Engineer: The binder covers a patch of strands and loops, edged by a helix, on the bacterial putative septation protein SpoVG.

The target sequence is MEVTDVRVRKILTEGKMKAIVSVTLDNSFVIHDVKVVEGQNGLFVAMPSRKTPDGEYRDIAHPITASARELIQTAVLQAYAEAT

The starting 65-residue minibinder is NNEEKQRQIDELREFRHAMMPQIRYEYFDAPRERGGSAAAMRIGERMKRQVEREFQRKLREIRAQ

Here is the predicted structure of the unmutated complex.
Amino acid sequence: MEVTDVRVRKILTEGKMKAIVSVTLDNSFVIHDVKVVEGQNGLFVAMPSRKTPDGEYRDIAHPITASARELIQTAVLQAYAEAT
Amino acid sequence: NNEEKQRQIDELREFRHAMMPQIRYEYFDAPRERGGSAAAMRIGERMKRQVEREFQRKLREIRAQ
Repeated sequence: MEVTDVRVRKILTEGKMKAIVSVTLDNSFVIHDVKVVEGQNGLFVAMPSRKTPDGEYRDIAHPITASARELIQTAVLQAYAEAT
Repeated sequence: NNEEKQRQIDELREFRHAMMPQIRYEYFDAPRERGGSAAAMRIGERMKRQVEREFQRKLREIRAQ
């Protein structure tokens, strides 16, 4: 699995959510609404989520291995840095 | 008003939700793939507690508006 494209869709100016991006995997699958977030140890990448009926949140899509999460996070944060 | 407070609370809950998978990745999953680390897991538990404390503090501030 490889990240084959990252598109920074919007750069946010207030709050902890810094950007909204789209990630394309293997030229074959796109994940929208991936977010760049400022956390306690710097920027990280949050997967798209939806609000559940109990008022909490659940990821719509997420990596299931640490290496997949690292691959996505590295690519997204590189694209964010180049766009800012 | 109550709608603005609820929007702020929803955003705060979304942020807390985003932090938890990242902490799990950084301090539990990634270190486990490299042979594990009790020190990393202890830091991960501390970070989770910090996120929850900050969430509760900000929630109280919103409700007091």

How do they meet?

Analyst: The binder's first helix runs across the patch, passing target Y57, V37, F44 and A66, while its second helix reaches target Q40. Every structure and outcome here comes from computational prediction, with no binding measurements behind it.

Engineer: Round one combines the binder swaps D10R, E14M, M19K and A30I. What happens?

Analyst: D10 forms a salt bridge with target K51, E14 rests on target M17 and Y57, M19 lies against target G39, Q40 and F44, and A30 grazes target A66. The variant scores far below the parent, our best design so far, and has no reliable placement. Charge repulsion at K51 or a lysine beside F44 could be responsible, but neither is isolated.

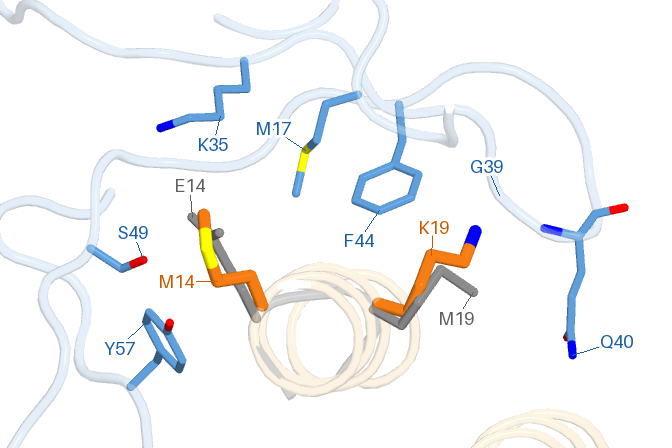
E14M and M19K are overlaid on the parent's pose near target M17, F44 and Y57, with old side chains gray, new ones orange and target residues blue. Throughout, dashed lines are the polar contacts of just the one model drawn; a bond that most other predictions lack is treated as absent in the text.

Engineer: What about F15Q alone?

Analyst: Binder F15 sits against target K16 and V37. Predicted affinity falls sharply, and no convincing complex emerges. Polar glutamine probably cannot replace a ring covering valine and the hydrocarbon stretch of lysine.

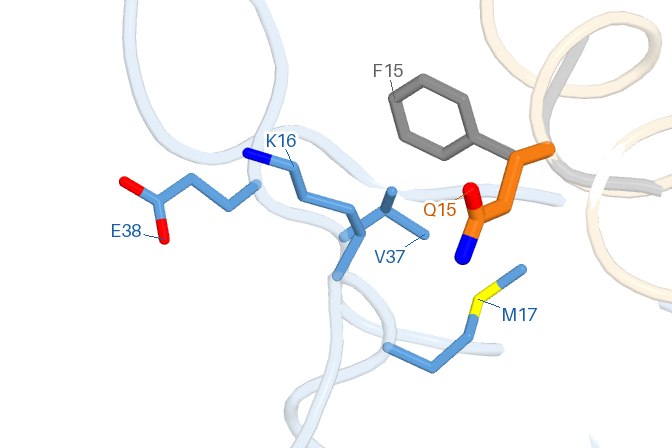
F15Q is overlaid on the parent's pose beside target K16 and V37.

Engineer: And Y27F?

Analyst: Binder Y27 hydrogen-bonds to target N41. The swap is predicted to be neutral, so the parent stays. Without the hydroxyl, the ring makes no lasting target contact, suggesting that this bond contributes little.

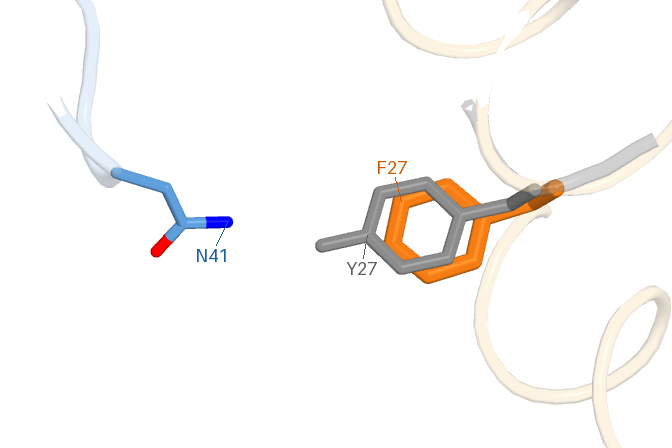
Y27F is shown with target N41.

Engineer: How does Q22Y fare?

Analyst: Binder Q22 leans on target F44. Computed binding goes down steeply, leaving the binder's position uncertain. Tyrosine may be too bulky for the space there.

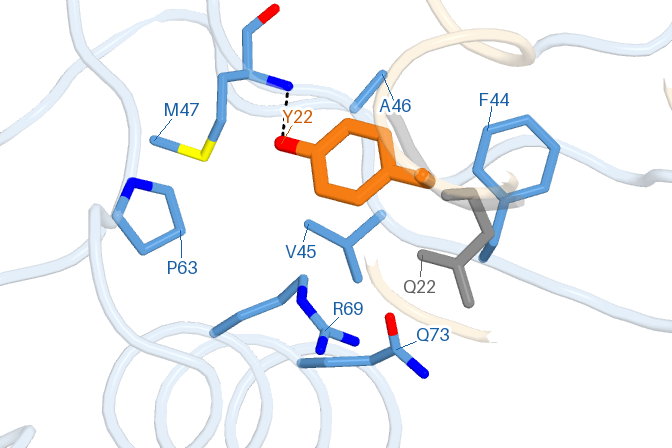
Q22Y appears among target F44, A46, P63 and R69.

Engineer: Round five is Y25A. What does that do?

Analyst: Binder Y25 lies along the target helix at A66, R69 and E70. The variant comes out behind in the prediction. Alanine reaches only R69, and binder E33 loses its packing and backbone hydrogen bond with target A66, although binder E14 gains a salt bridge to target K35. In this parent, the ring seems to steady that end of the interface.

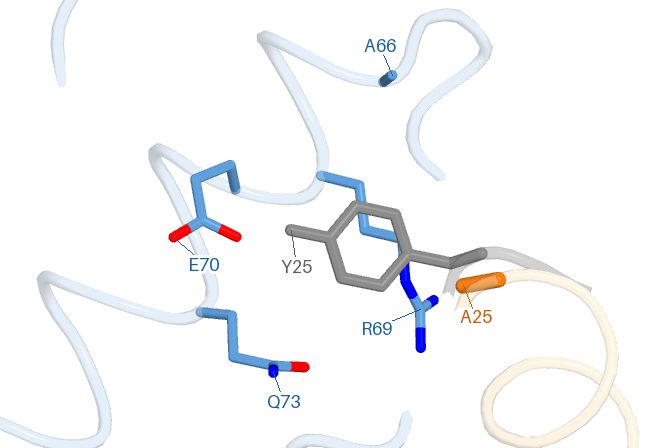
Y25A faces target A66, R69 and E70.

Engineer: What about F15I, M19R, Y25I and Q50K together?

Analyst: F15 covers target K16 and V37, M19 covers target G39, Q40 and F44, and Y25 meets the target helix. Q50, on the binder's second helix, just brushes target Q40. The set is predicted to be strongly deleterious, with no dependable pose. Altering three packing residues at once may disrupt the fit, though the blame cannot be divided.

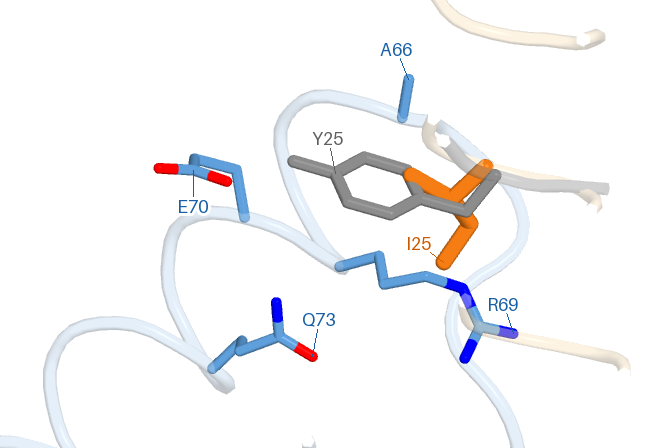
Y25I is superposed on the parent's pose by target A66, R69 and E70.

Engineer: And F15Q with P21A, Y27I and D29N?

Analyst: Besides F15's packing and Y27's bond to target N41, this involves faint contacts from P21 to target D59 and R69, and from D29 to target A66. It scores far below the parent and cannot be placed with confidence. F15Q could be enough to explain that, given its effect alone.

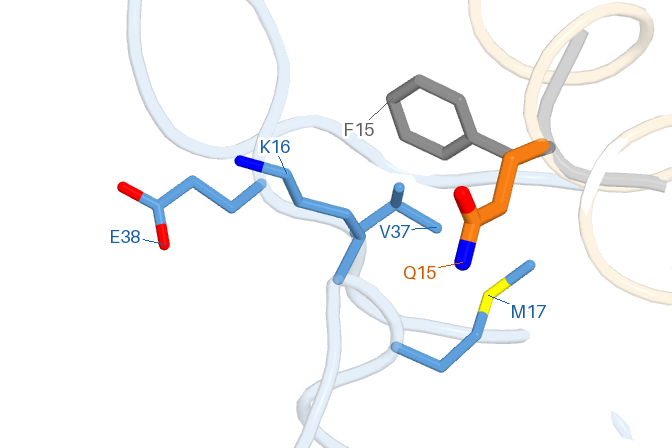
F15Q is superposed on the parent's pose near target K16, M17, V37 and E38.

Engineer: Round eight brings R13F, E14A, D29N and E33K. What is the result?

Analyst: R13 and E14 both touch target Y57, with E14 also on target M17. D29 skims target A66, whose backbone E33 hydrogen-bonds. Predicted affinity falls a long way, and the docking becomes unreliable. Disturbing both ends of the interface is a plausible cause, but no single swap can be blamed.

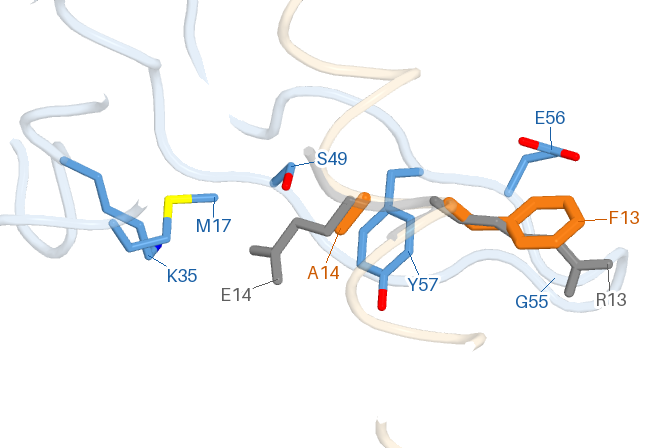
E14A and R13F are overlaid on the parent's pose near target M17, E56 and Y57.

Engineer: What does E14I do by itself?

Analyst: Binder E14 spans target M17 and Y57. Computed binding is essentially unchanged, and the swap is not kept. Isoleucine retains only the Y57 contact, so the negative charge appears dispensable.

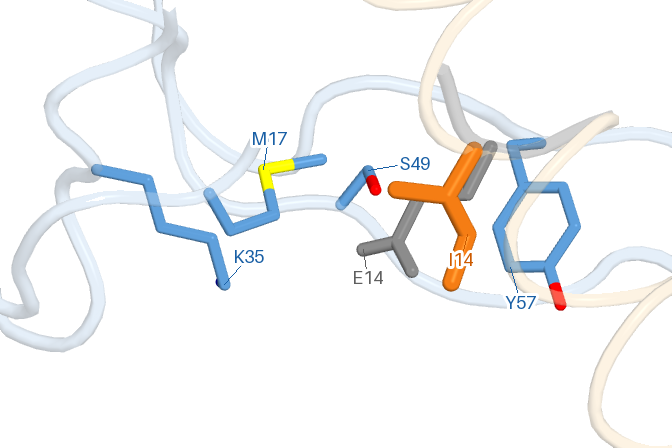
E14I is drawn with target M17, K35 and Y57.

Engineer: And Q50N?

Analyst: Binder Q50 hardly reaches target Q40. The variant scores level with the parent, which stays. The shorter amide makes a similarly glancing contact, so probably little is at stake.

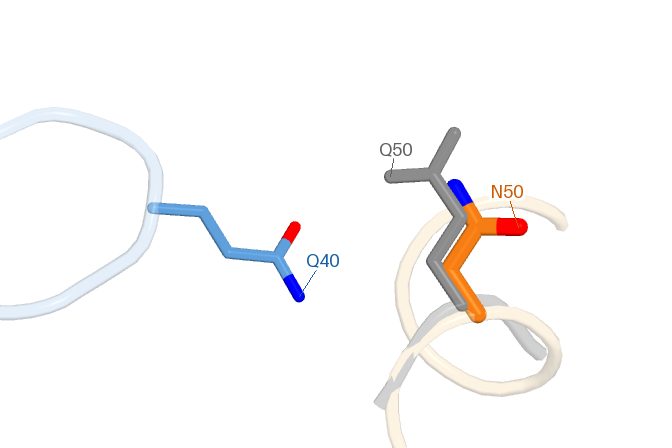
Q50N is shown beside target Q40.

Engineer: How about K58M, also on the second helix?

Analyst: Binder K58 has no persistent contact with the target. The swap is predicted to be severely deleterious, and no trustworthy pose remains. The contacts do not explain this.

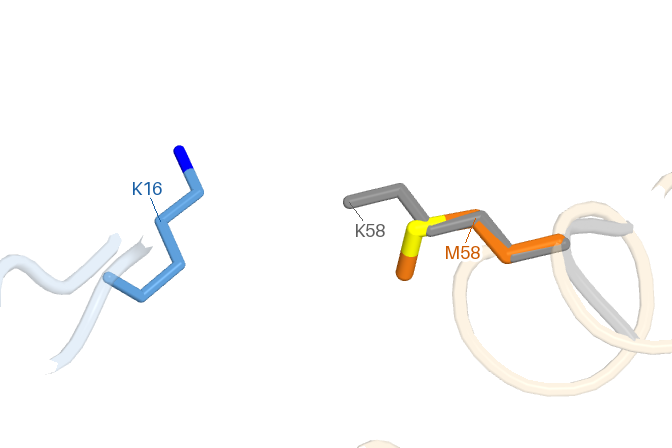
K58M is overlaid on the parent's pose, with target K16 drawn.

Engineer: Round twelve is F15Y. How does it compare?

Analyst: The parent is still the starting design, with F15 against target K16 and V37. Predicted affinity rises, and this variant becomes the parent. Tyrosine keeps both contacts and adds a hydrogen bond to the backbone of target E38. The gain likely comes from adding a hydroxyl while preserving the ring that glutamine lacks.

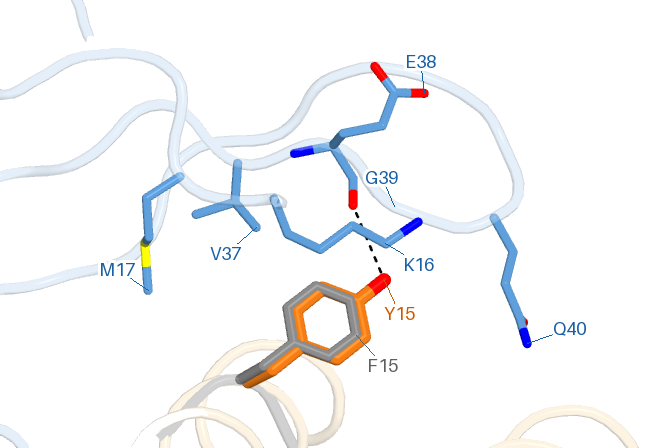
F15Y appears with target K16, V37 and E38.

Engineer: On that parent, what do R13H, E14L, M19R and A30F do?

Analyst: R13 now has a salt bridge to target E56 as well as touching Y57. E14 still meets target M17 and Y57, M19 sits over target G39, Q40 and F44, and A30 grazes target A66. The variant comes out far behind in the prediction, without a credible pose, and is dropped. Every set that puts a positive charge at binder position 19 fares this way, hinting at a nonpolar preference, though other swaps always accompany it.

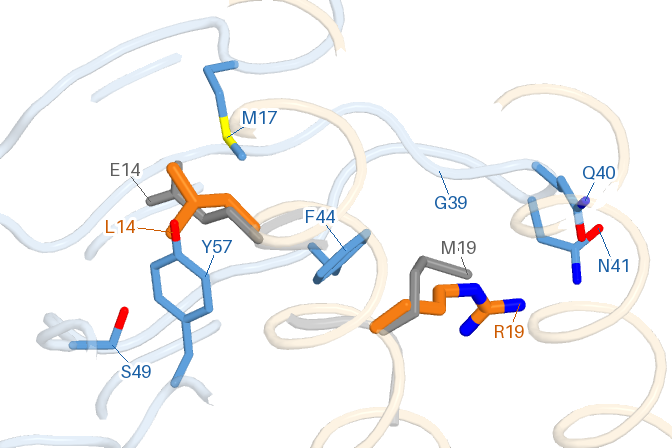
E14L and M19R are shown among target M17, Q40, F44 and Y57.

Engineer: What about P21V?

Analyst: Binder P21, within the first helix, lightly touches target D59 and R69. Computed binding goes up, and the swap is carried forward. Valine itself only brushes D59. Elsewhere, binder E14 gains a salt bridge to target K35, binder H17 leaves target R58, and binder Y25 leaves target A66 and E70. Proline lacks the backbone NH that helices use for hydrogen bonding, so replacing it may let this helix settle differently.

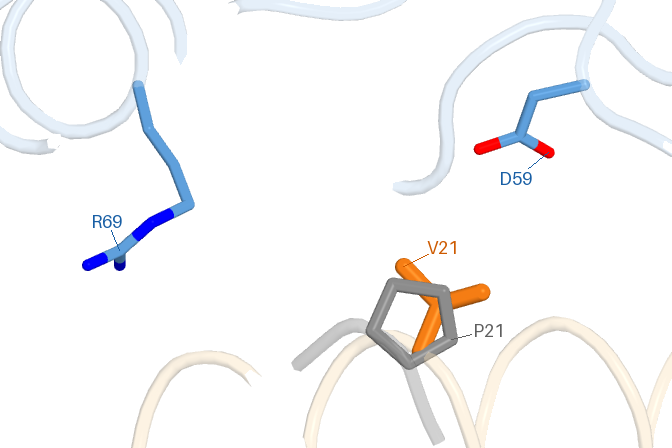
P21V is drawn near target D59 and R69.

Engineer: And E14Q, Q22H, Y25A and E26K together?

Analyst: E14 has its salt bridge to target K35 and rests on M17 and Y57. Q22 touches target F44, Y25 now touches only target R69, and E26 has no stable partner on the target. The set scores above the parent and replaces it. Q14 keeps the packing without the salt bridge, H22 meets F44, A25 still reaches R69, and K26 stays free of steady contact.

These contacts do not explain the gain, and no one swap earns the credit. Histidine may fit where the larger tyrosine does not. Y25A may cost less than in round five because the ring has already lost its other contacts.

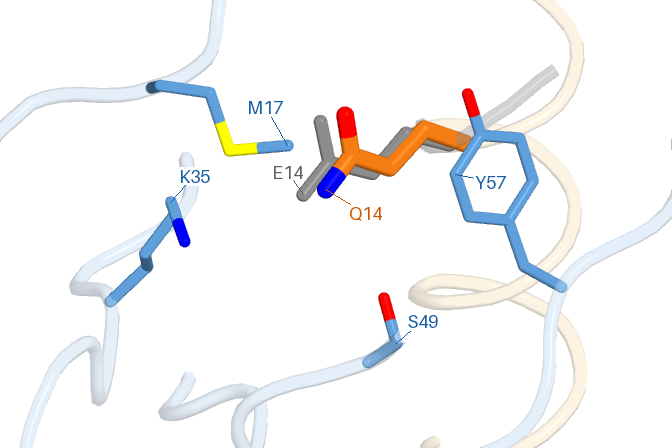
E14Q is shown with target M17, K35 and Y57.

Engineer: What does Q50R change?

Analyst: Binder Q50 still only skims target Q40. The swap is predicted to be neutral and is not retained. The longer arginine does lie against Q40, but extra contact at this edge apparently adds little.

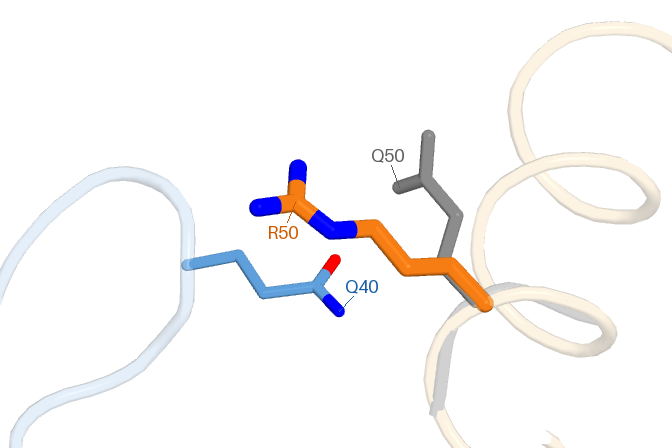
Q50R appears next to target Q40.

Engineer: Which design is best overall?

Analyst: The one from round fifteen, carrying E14Q, F15Y, P21V, Q22H, Y25A and E26K. It scores far above the start, with a confidently predicted interface.

Its sequence is NNEEKQRQIDELRQYRHAMMVHIRAKYFDAPRERGGSAAAMRIGERMKRQVEREFQRKLREIRAQ

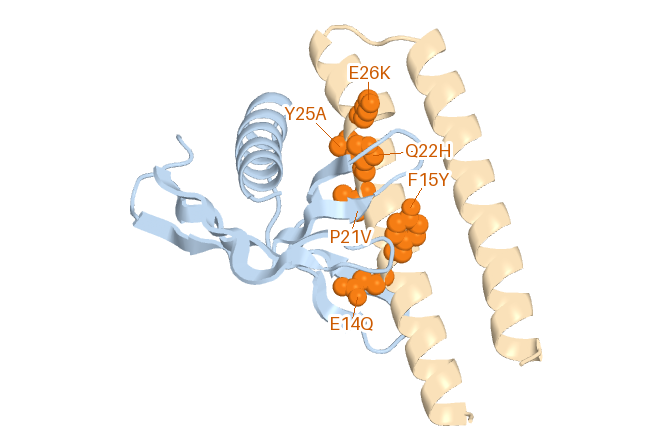
The whole final complex shows the target in pale blue and the binder in pale orange, with side chains that differ from the start as orange spheres.

Engineer: So what does this target want from a binder?

Analyst: The predictions favor one long helix with a largely nonpolar center of contact. Binder position 15 is the clearest case, preferring a tyrosine that covers target K16 and V37 and bonds to the E38 backbone. Binder A18, M19 and H22 gather around target F44, suggesting a small residue, a flexible nonpolar one and a medium-sized one, respectively.

Polar residues flank that center. Binder D10 and R16 pair with target K51 and E56, binder H17 hydrogen-bonds to target D59 and the Y57 backbone, and binder R13 and Q14 rest on Y57. At the other end, binder E33 bonds to the backbone of target A66. Of these, only position 14 is swapped alone, and it needs no charge.

The predictions also favor valine over proline at binder position 21, allow some variation at 27 and 50, and accept alanine at 25 depending on context. They argue against glutamine at 15, tyrosine at 22, methionine at 58 and, less certainly, a positive charge at 19.